The chemical problem at this site on 3-dehydroquinate dehydratase from Ignicoccus is how to cover a largely helical patch of leucines and isoleucines interspersed with lysines and polar loops. Burying greasy surface pays, but any charge or backbone group that loses its water needs a new partner. The candidate is a 64-residue minibinder. Every structure and outcome here reflects a computer prediction of the interface rather than a lab measurement.

Target: MFAIGAIPYDSKEKVRRRILKATALGADLVEFRLDYWNGPMPDFSEEAELARRYGMDVIVTVRDPSEGGVRKIEWKKEAYELANELGCWCDVEAKLYPEPPCENSIASIHFFNEPTESDYELIEKLSLSRINFSVFKVAAKVSTIDELLKLVRSIRHPRKAFMPMGKGTEKLRLITPLLGSYFSYGSVEESTAPGQVPLELIVKAVTLSRSADELYSPERQE

Starting binder: MTKEELIKELQEKYKEIFGGKNLDNPENRELGIEILKYFLEDEPEYENFDDEDLLLIIKGYKEK

This is the structural model for those sequences.
């Protein structure tokens, strides 16, 4: 299980400060949300090198507006090409990407309303068809432990990440590492999304999850 | 409802989250207590729970 510091990539100076704060808080990775950038494609190589100098891997995400991105980005393909050249992870929409654009890729899907039964069927289908991705990630508007467990069971990919989305889901997001979420996201400064948990608490939950009985790990053969 | 009855109710409610954790390690106990406090911080009926009460909630899954 790994803790990710979520970073809006909206200013190179602010991003560098957030990287330093993320490492001080104990993050394993940082995520650059490039859809926050206003202007021509930034060269994020310097910030990626900074994160790596402090021992953190980098996830590059150009979130599409259809799944909650801030801006429509015309250089999305070029950003993922640079990310791959730099050895970064790429987080791409499972609906839009049948094949991973990076050696280390996350196929992700977001549900901004309570999932229907057809949504759970879609999660199952996509998580199987995206087996070539390194991680399958689902964010969904679930508000109870039982709904979260149903979400977890719908993901058929052997390496899964899952996050409750929306106002009032903070407590459920905190326990996702304890339920076997491969990646769990925390805010470094201000929240970038409703229900986001401070990175410090996520790091604590990830640390506890590493002591778990492997009955809760999908990677273990029984 | 007595405190003991409430602890048993919470043990059942949270068994899938905290079950199977290595609580013999003091750092893991401290983390588990801190996480459970975060869950309970808005619940006035649990305001008087101390760390030993919270540990009983978490430990109940190892004793079964």
């Amino acid at each position: 299980m790994f803790a990710i510091g979520a970073i809006p990539y909206d200013s190179k100076e602010k991003v560098r400060r957030r990287i330093l704060k993320a490492t001080a808080l104990g993050a394993d990775l940082v995520e650059f949300r490039l859809d926050y950038w206003n202007g021509p494609m930034p060269d994020f190589s310097e910030e990626a090198e900074l994160a790596r100098r402090y021992g953190m891997d980098v996830i590059v995400t150009v979130r599409d507006p259809s799944e909650g991105g801030v801006r429509k980005i015309e250089w999305k393909k070029e950003a993922y090409e640079l990310a791959n050249e730099l050895g970064c992870w790429c987080d791409v929409e499972a609906k839009l990407y049948p094949e991973p654009p990076c050696e280390n890729s996350i196929a992700s899907i977001h549900f901004f309303n309570e999932p229907t039964e057809s949504d759970y069927e879609l999660i199952e289908k996509l998580s199987l068809s995206r087996i070539n991705f390194s991680v399958f990630k689902v964010a969904a508007k679930v508000s109870t432990i039982d709904e979260l467990l149903k979400l977890v069971r719908s993901i058929r990919h052997p390496r899964k990440a899952f996050m409750p989305m929306g106002k009032g889901t903070e407590k459920l997001r905190l326990i996702t590492p304890l339920l076997g979420s491969y990646f769990s996201y925390g805010s470094v400064e201000e929240s970038t999304a409703p229900g986001q948990v401070p990175l410090e608490l996520i790091v604590k939950a990830v640390t506890l999850s590493r002591s778990a009985d492997e009955l809760y790990s999908p990677e273990r053969q029984e | 409802m007595t405190k003991e009855e409430l602890i048993k109710e919470l043990q059942e409610k949270y068994k899938e989250i905290f079950g199977g954790k290595n609580l013999d390690n003091p750092e893991n106990r401290e983390l588990g207590i801190e996480i459970l406090k975060y869950f309970l911080e808005d619940e006035p009926e649990y305001e008087n729970f101390d760390d030993e009460d919270l540990l009983l909630i978490i430990k109940g899954y190892k004793e079964k």

Each variant is compared with the template, meaning the best design so far. Swaps are always in the binder.

## Variant 1: K15→E

K15 sits in the binder's first helix and has no assignable partner, since the starting design has no dependable docked position. Predicted affinity for K15→E is compromised. The variant does not settle on the target either, so contacts cannot explain the drop.

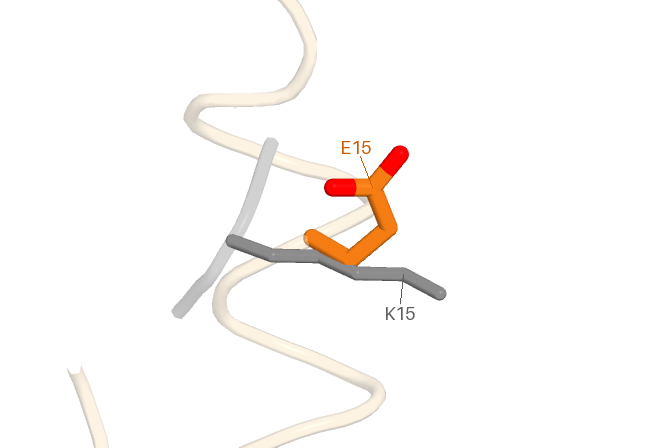
K15→E, with the old side chain gray and the new one orange; target residues, blue in these close-ups, are too distant to be drawn here. Throughout, dashed lines are the polar contacts of just the one model drawn; the text goes by what most predictions agree on, which may be fewer bonds.

## Variant 2: N22→H

N22 lies in the loop between the first two helices, also without a defined contact. With histidine there, the modelled hold on the target is looser. Placement remains uncertain, leaving no structural explanation, and the starting design stays the template.

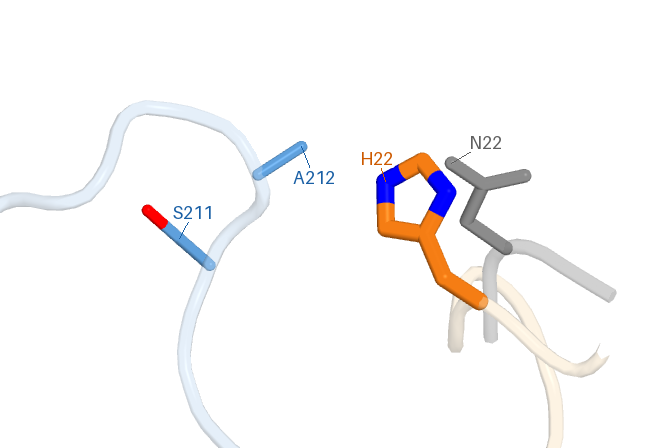
N22→H beside target S211 and A212.

## Variant 3: L31→I

L31, in the second helix, likewise has no known partner. Computed affinity after L31→I is improved. The binder now takes up a definite position, with I31 against target K204, T207 and L208. The two side chains are isomers, so shape is the likely cause: branching closer to the backbone may suit this stretch of target helix. This variant becomes the template.

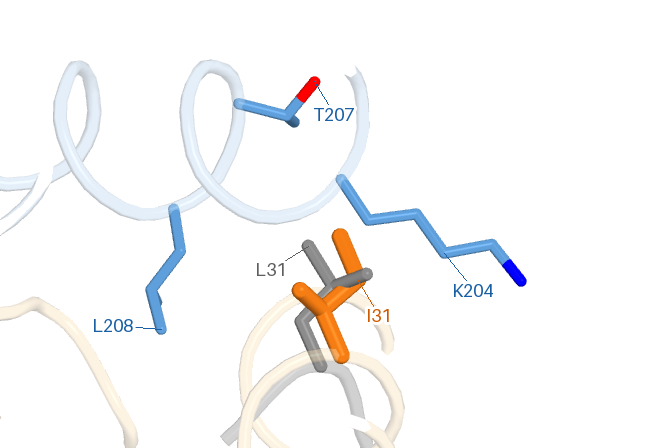
L31→I with target K204, T207 and L208.

## Variant 4: K13→E

K13, in the first helix, makes no consistent contact with the target. The K13→E variant is expected to bind about as tightly as the template. E13 only grazes target I145, while binder I17 picks up I145 and binder F39 picks up target L172. Those additions bring no clear benefit, and the swap is not kept.

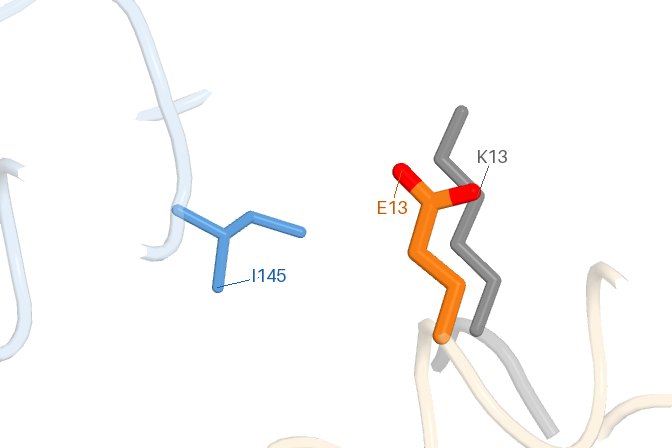
K13→E near target I145.

## Variant 5: N22→S

In the current template, N22 rests against target S211 and hydrogen-bonds to it through the backbone. Predicted binding after N22→S is much weaker. The binder no longer docks reliably. Serine has the same backbone atoms, so the asparagine side chain probably contributes packing or shapes the loop. That would also fit the earlier setback with histidine.

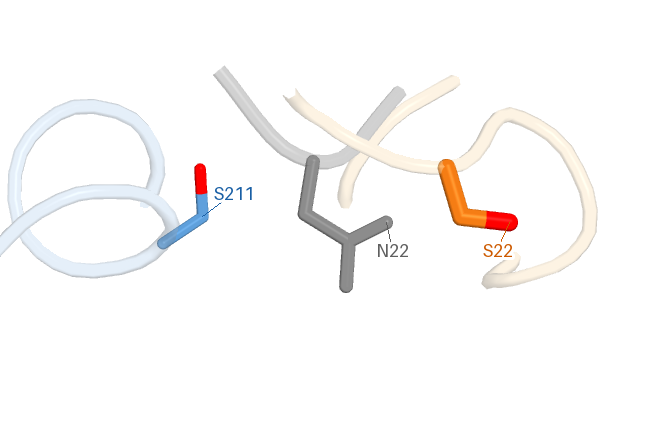
N22→S overlaid on the template's pose, with target S211.

## Variant 6: E34→Q

E34, on the second helix, lies against target L201 and K204 and forms a salt bridge with the lysine. Modelled affinity for E34→Q is compromised. No dependable docking remains. Glutamine keeps the shape but removes the charge, so it may leave a polar group beside L201 without a salt bridge to compensate. This alone does not establish that a charge is required.

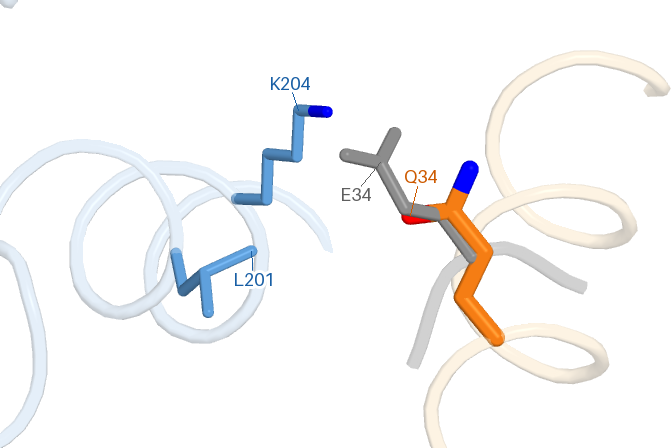
E34→Q with target L201 and K204.

## Variant 7: K21→E

Loop residue K21 lies across target L178, L208 and S209. With glutamate there, the predicted hold is far looser. The complex loses its defined arrangement. Lysine offers a long hydrocarbon stem to those leucines, whereas glutamate would plausibly bring a water-hungry carboxylate too close to them.

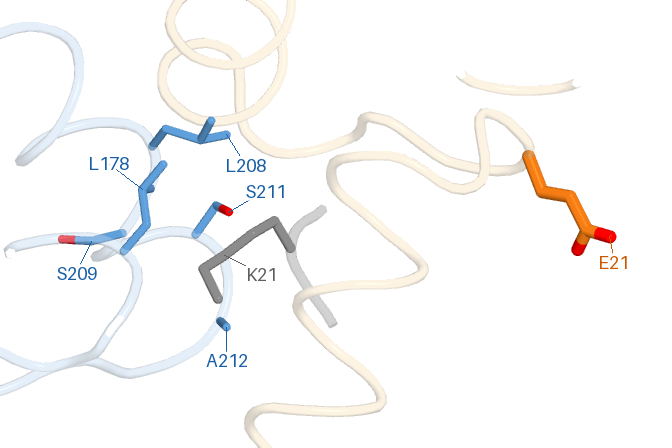
K21→E overlaid on the template's pose, with target L178, L208, S209, S211 and A212.

## Variant 8: L23→K

L23, in the same loop, merely brushes target L208. Computed affinity after L23→K is sharply reduced. The binder's position becomes uncertain, which so faint a contact does not explain. The leucine may support the binder's own loop structure in a way lysine cannot.

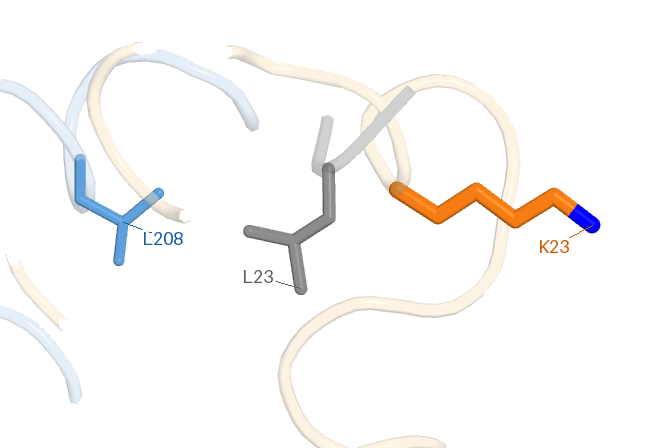
L23→K overlaid on the template's pose, near target L208.

## Variant 9: K21→I

This swap again replaces the lysine spanning target L178, L208 and S209. The K21→I variant is predicted to bind about as well as the template. I21 touches only L208. Binder F18 loses L208, N22 loses its hydrogen bond to target S211 and I31 loses target T207, while binder D42 gains a salt bridge to target K171.

Positive charge at position 21 therefore looks dispensable, provided the side chain offers hydrocarbon to the leucine surface. The template keeps K21.

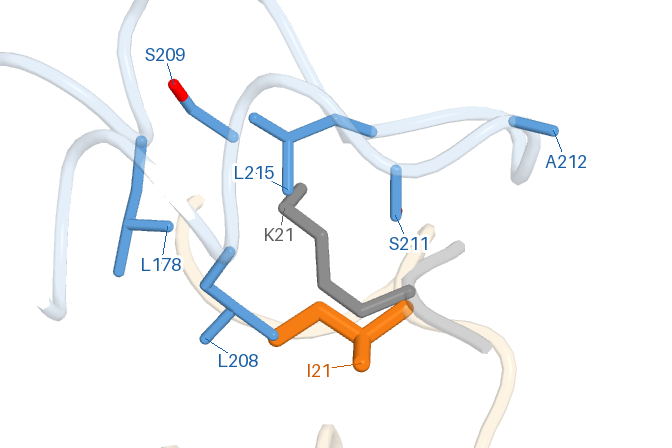
K21→I with target L178, L208, S209, S211, A212 and L215.

## Variant 10: E34→M

E34 supplies both packing on target L201 and K204 and the salt bridge to K204. Modelled binding after E34→M is about the same. Methionine keeps both packing contacts without the bridge. Binder I17 and F39 gain target I145, F39 also gains target L172, and F18 loses target L208.

Nonpolar packing can apparently substitute for the ion pair, while glutamine may offer too little of either. E34 stays.

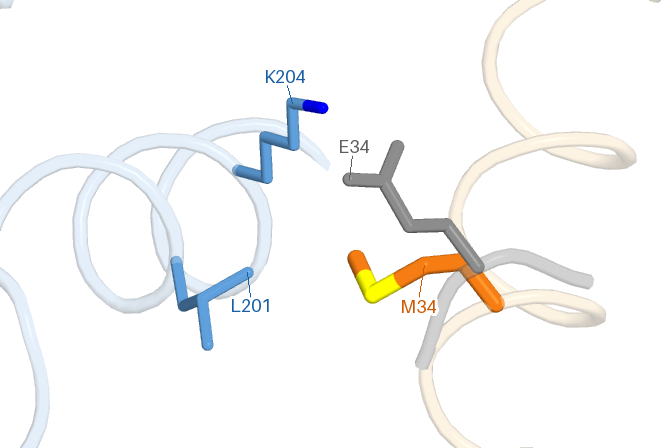
E34→M with target L201 and K204.

## Variant 11: G20→A

G20, in the loop, makes only glancing contact with target A212. Predicted affinity for G20→A is compromised. The variant has no reliable docked position. Glycine allows backbone angles and close approaches that a methyl group hinders, and either could matter in this turn.

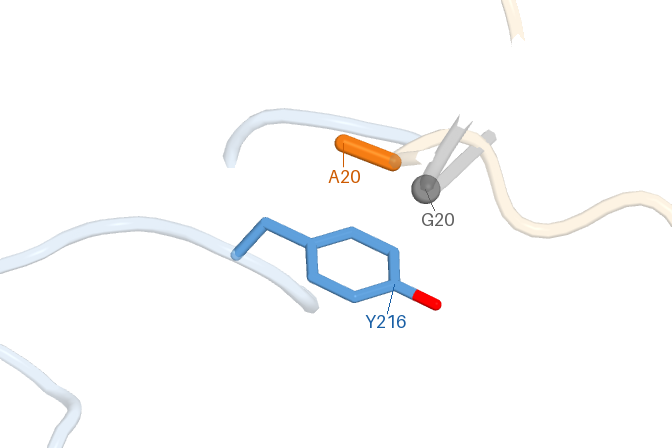
G20→A near target Y216.

## Variant 12: I35→F

I35, on the second helix, nestles against target L174 and A205. With phenylalanine there, the computed hold is much looser. The binder fails to settle on the target. Both residues are hydrophobic, so the likely trouble is a rigid ring too bulky for the space between the helices.

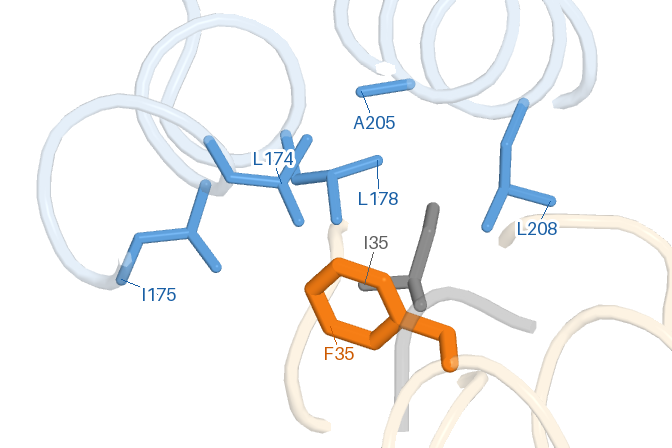
I35→F overlaid on the template's pose, with target L174, I175, L178, A205 and L208.

## Variant 13: F39→M

F39, late in the second helix, contacts target K171 and I175, with a backbone hydrogen bond to K171. Predicted affinity after F39→M is greatly improved. M39 keeps both packing partners and adds target L172, though the hydrogen bond is gone. In the first helix, K13 and I17 now reach target I145, and I17 also meets target L179.

Flexible methionine may fit where the ring could not, letting both helices seat better. Contacts with L172 and I145 also appeared in neutral variants, so they are unlikely to be the whole explanation. This becomes the template, carrying I31 and M39.

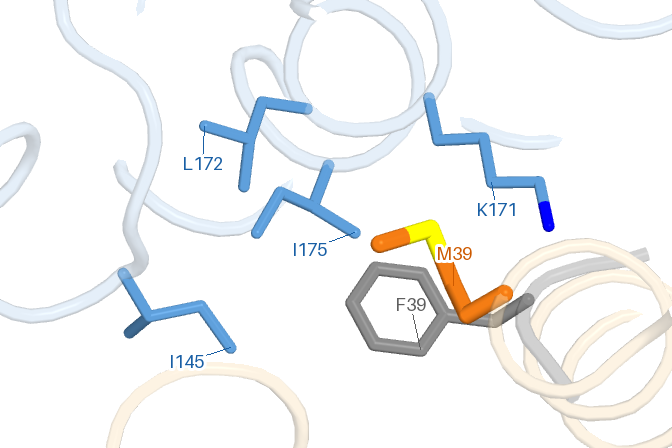
F39→M with target I145, K171, L172 and I175.

## Variant 14: I17→V

I17, in the first helix, now touches target I145, I175, L178 and L179. The I17→V variant is expected to bind more tightly than the template. V17 retains only I175 and L178, while binder Y38 gains target P198. Removing one carbon may relieve crowding and let the binder settle, with fit mattering more than the number of neighbours. V17 joins the template.

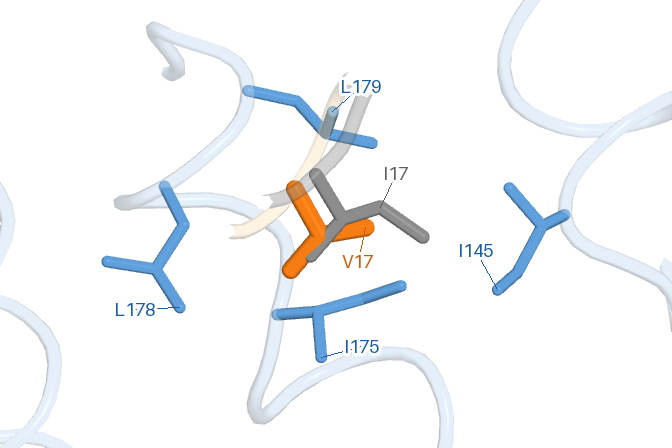
I17→V with target I145, I175, L178 and L179.

## Variant 15: K13→E

In this template, K13 leans on target I145. Predicted binding after K13→E is essentially the same. E13 keeps that contact, though binder Y38 loses target P198. Either side chain can probably touch I145 with its stem while leaving its charge in water, consistent with the earlier neutral result. K13 stays.

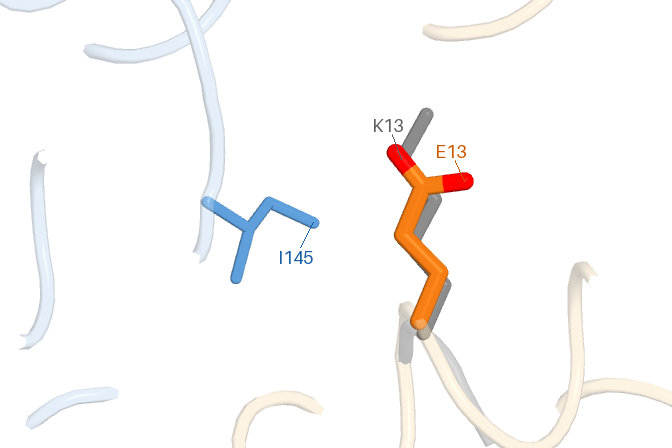
K13→E with target I145.

## What the target wants

The best design combines I17→V + L31→I + F39→M. It docks in a well-defined position and is predicted to bind far better than the start.

Final binder: MTKEELIKELQEKYKEVFGGKNLDNPENREIGIEILKYMLEDEPEYENFDDEDLLLIIKGYKEK

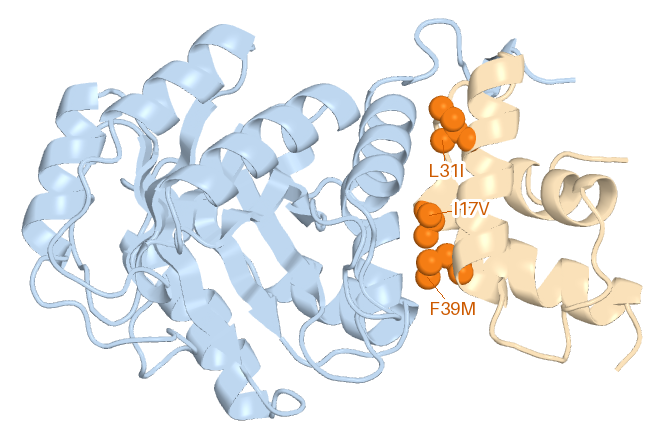
The final complex, with the target pale blue, the binder pale orange and side chains that differ from the start as orange spheres.

The predictions favor modestly sized, nonaromatic hydrophobic residues at four binder positions: V17 on target I175 and L178, I31 on K204 and L208, I35 on L174 and A205, and M39 on K171, L172, L174 and I175. Rings do feature elsewhere, though these were not varied: binder F18 covers target L178 and L208, and Y38 lies along K171, L174, V197, P198 and L201 while hydrogen-bonding to the Q196 backbone.

In the binder's loop, the predictions favor keeping G20 and N22, which make backbone hydrogen bonds to target D213 and S211 respectively, along with L23. Position 21 accepts lysine or isoleucine, and position 34 glutamate or methionine. Binder E41 and D42 form salt bridges with target K171, although their contribution is untested, and position 13 tolerates either charge.

The choices to avoid, by these predictions, are phenylalanine at 35 or 39, glutamate at 21, glutamine at 34, alanine at 20, serine at 22 and lysine at 23. Glutamate at 15 and histidine at 22 also look unfavorable, though both were tried only before the binder had a defined position.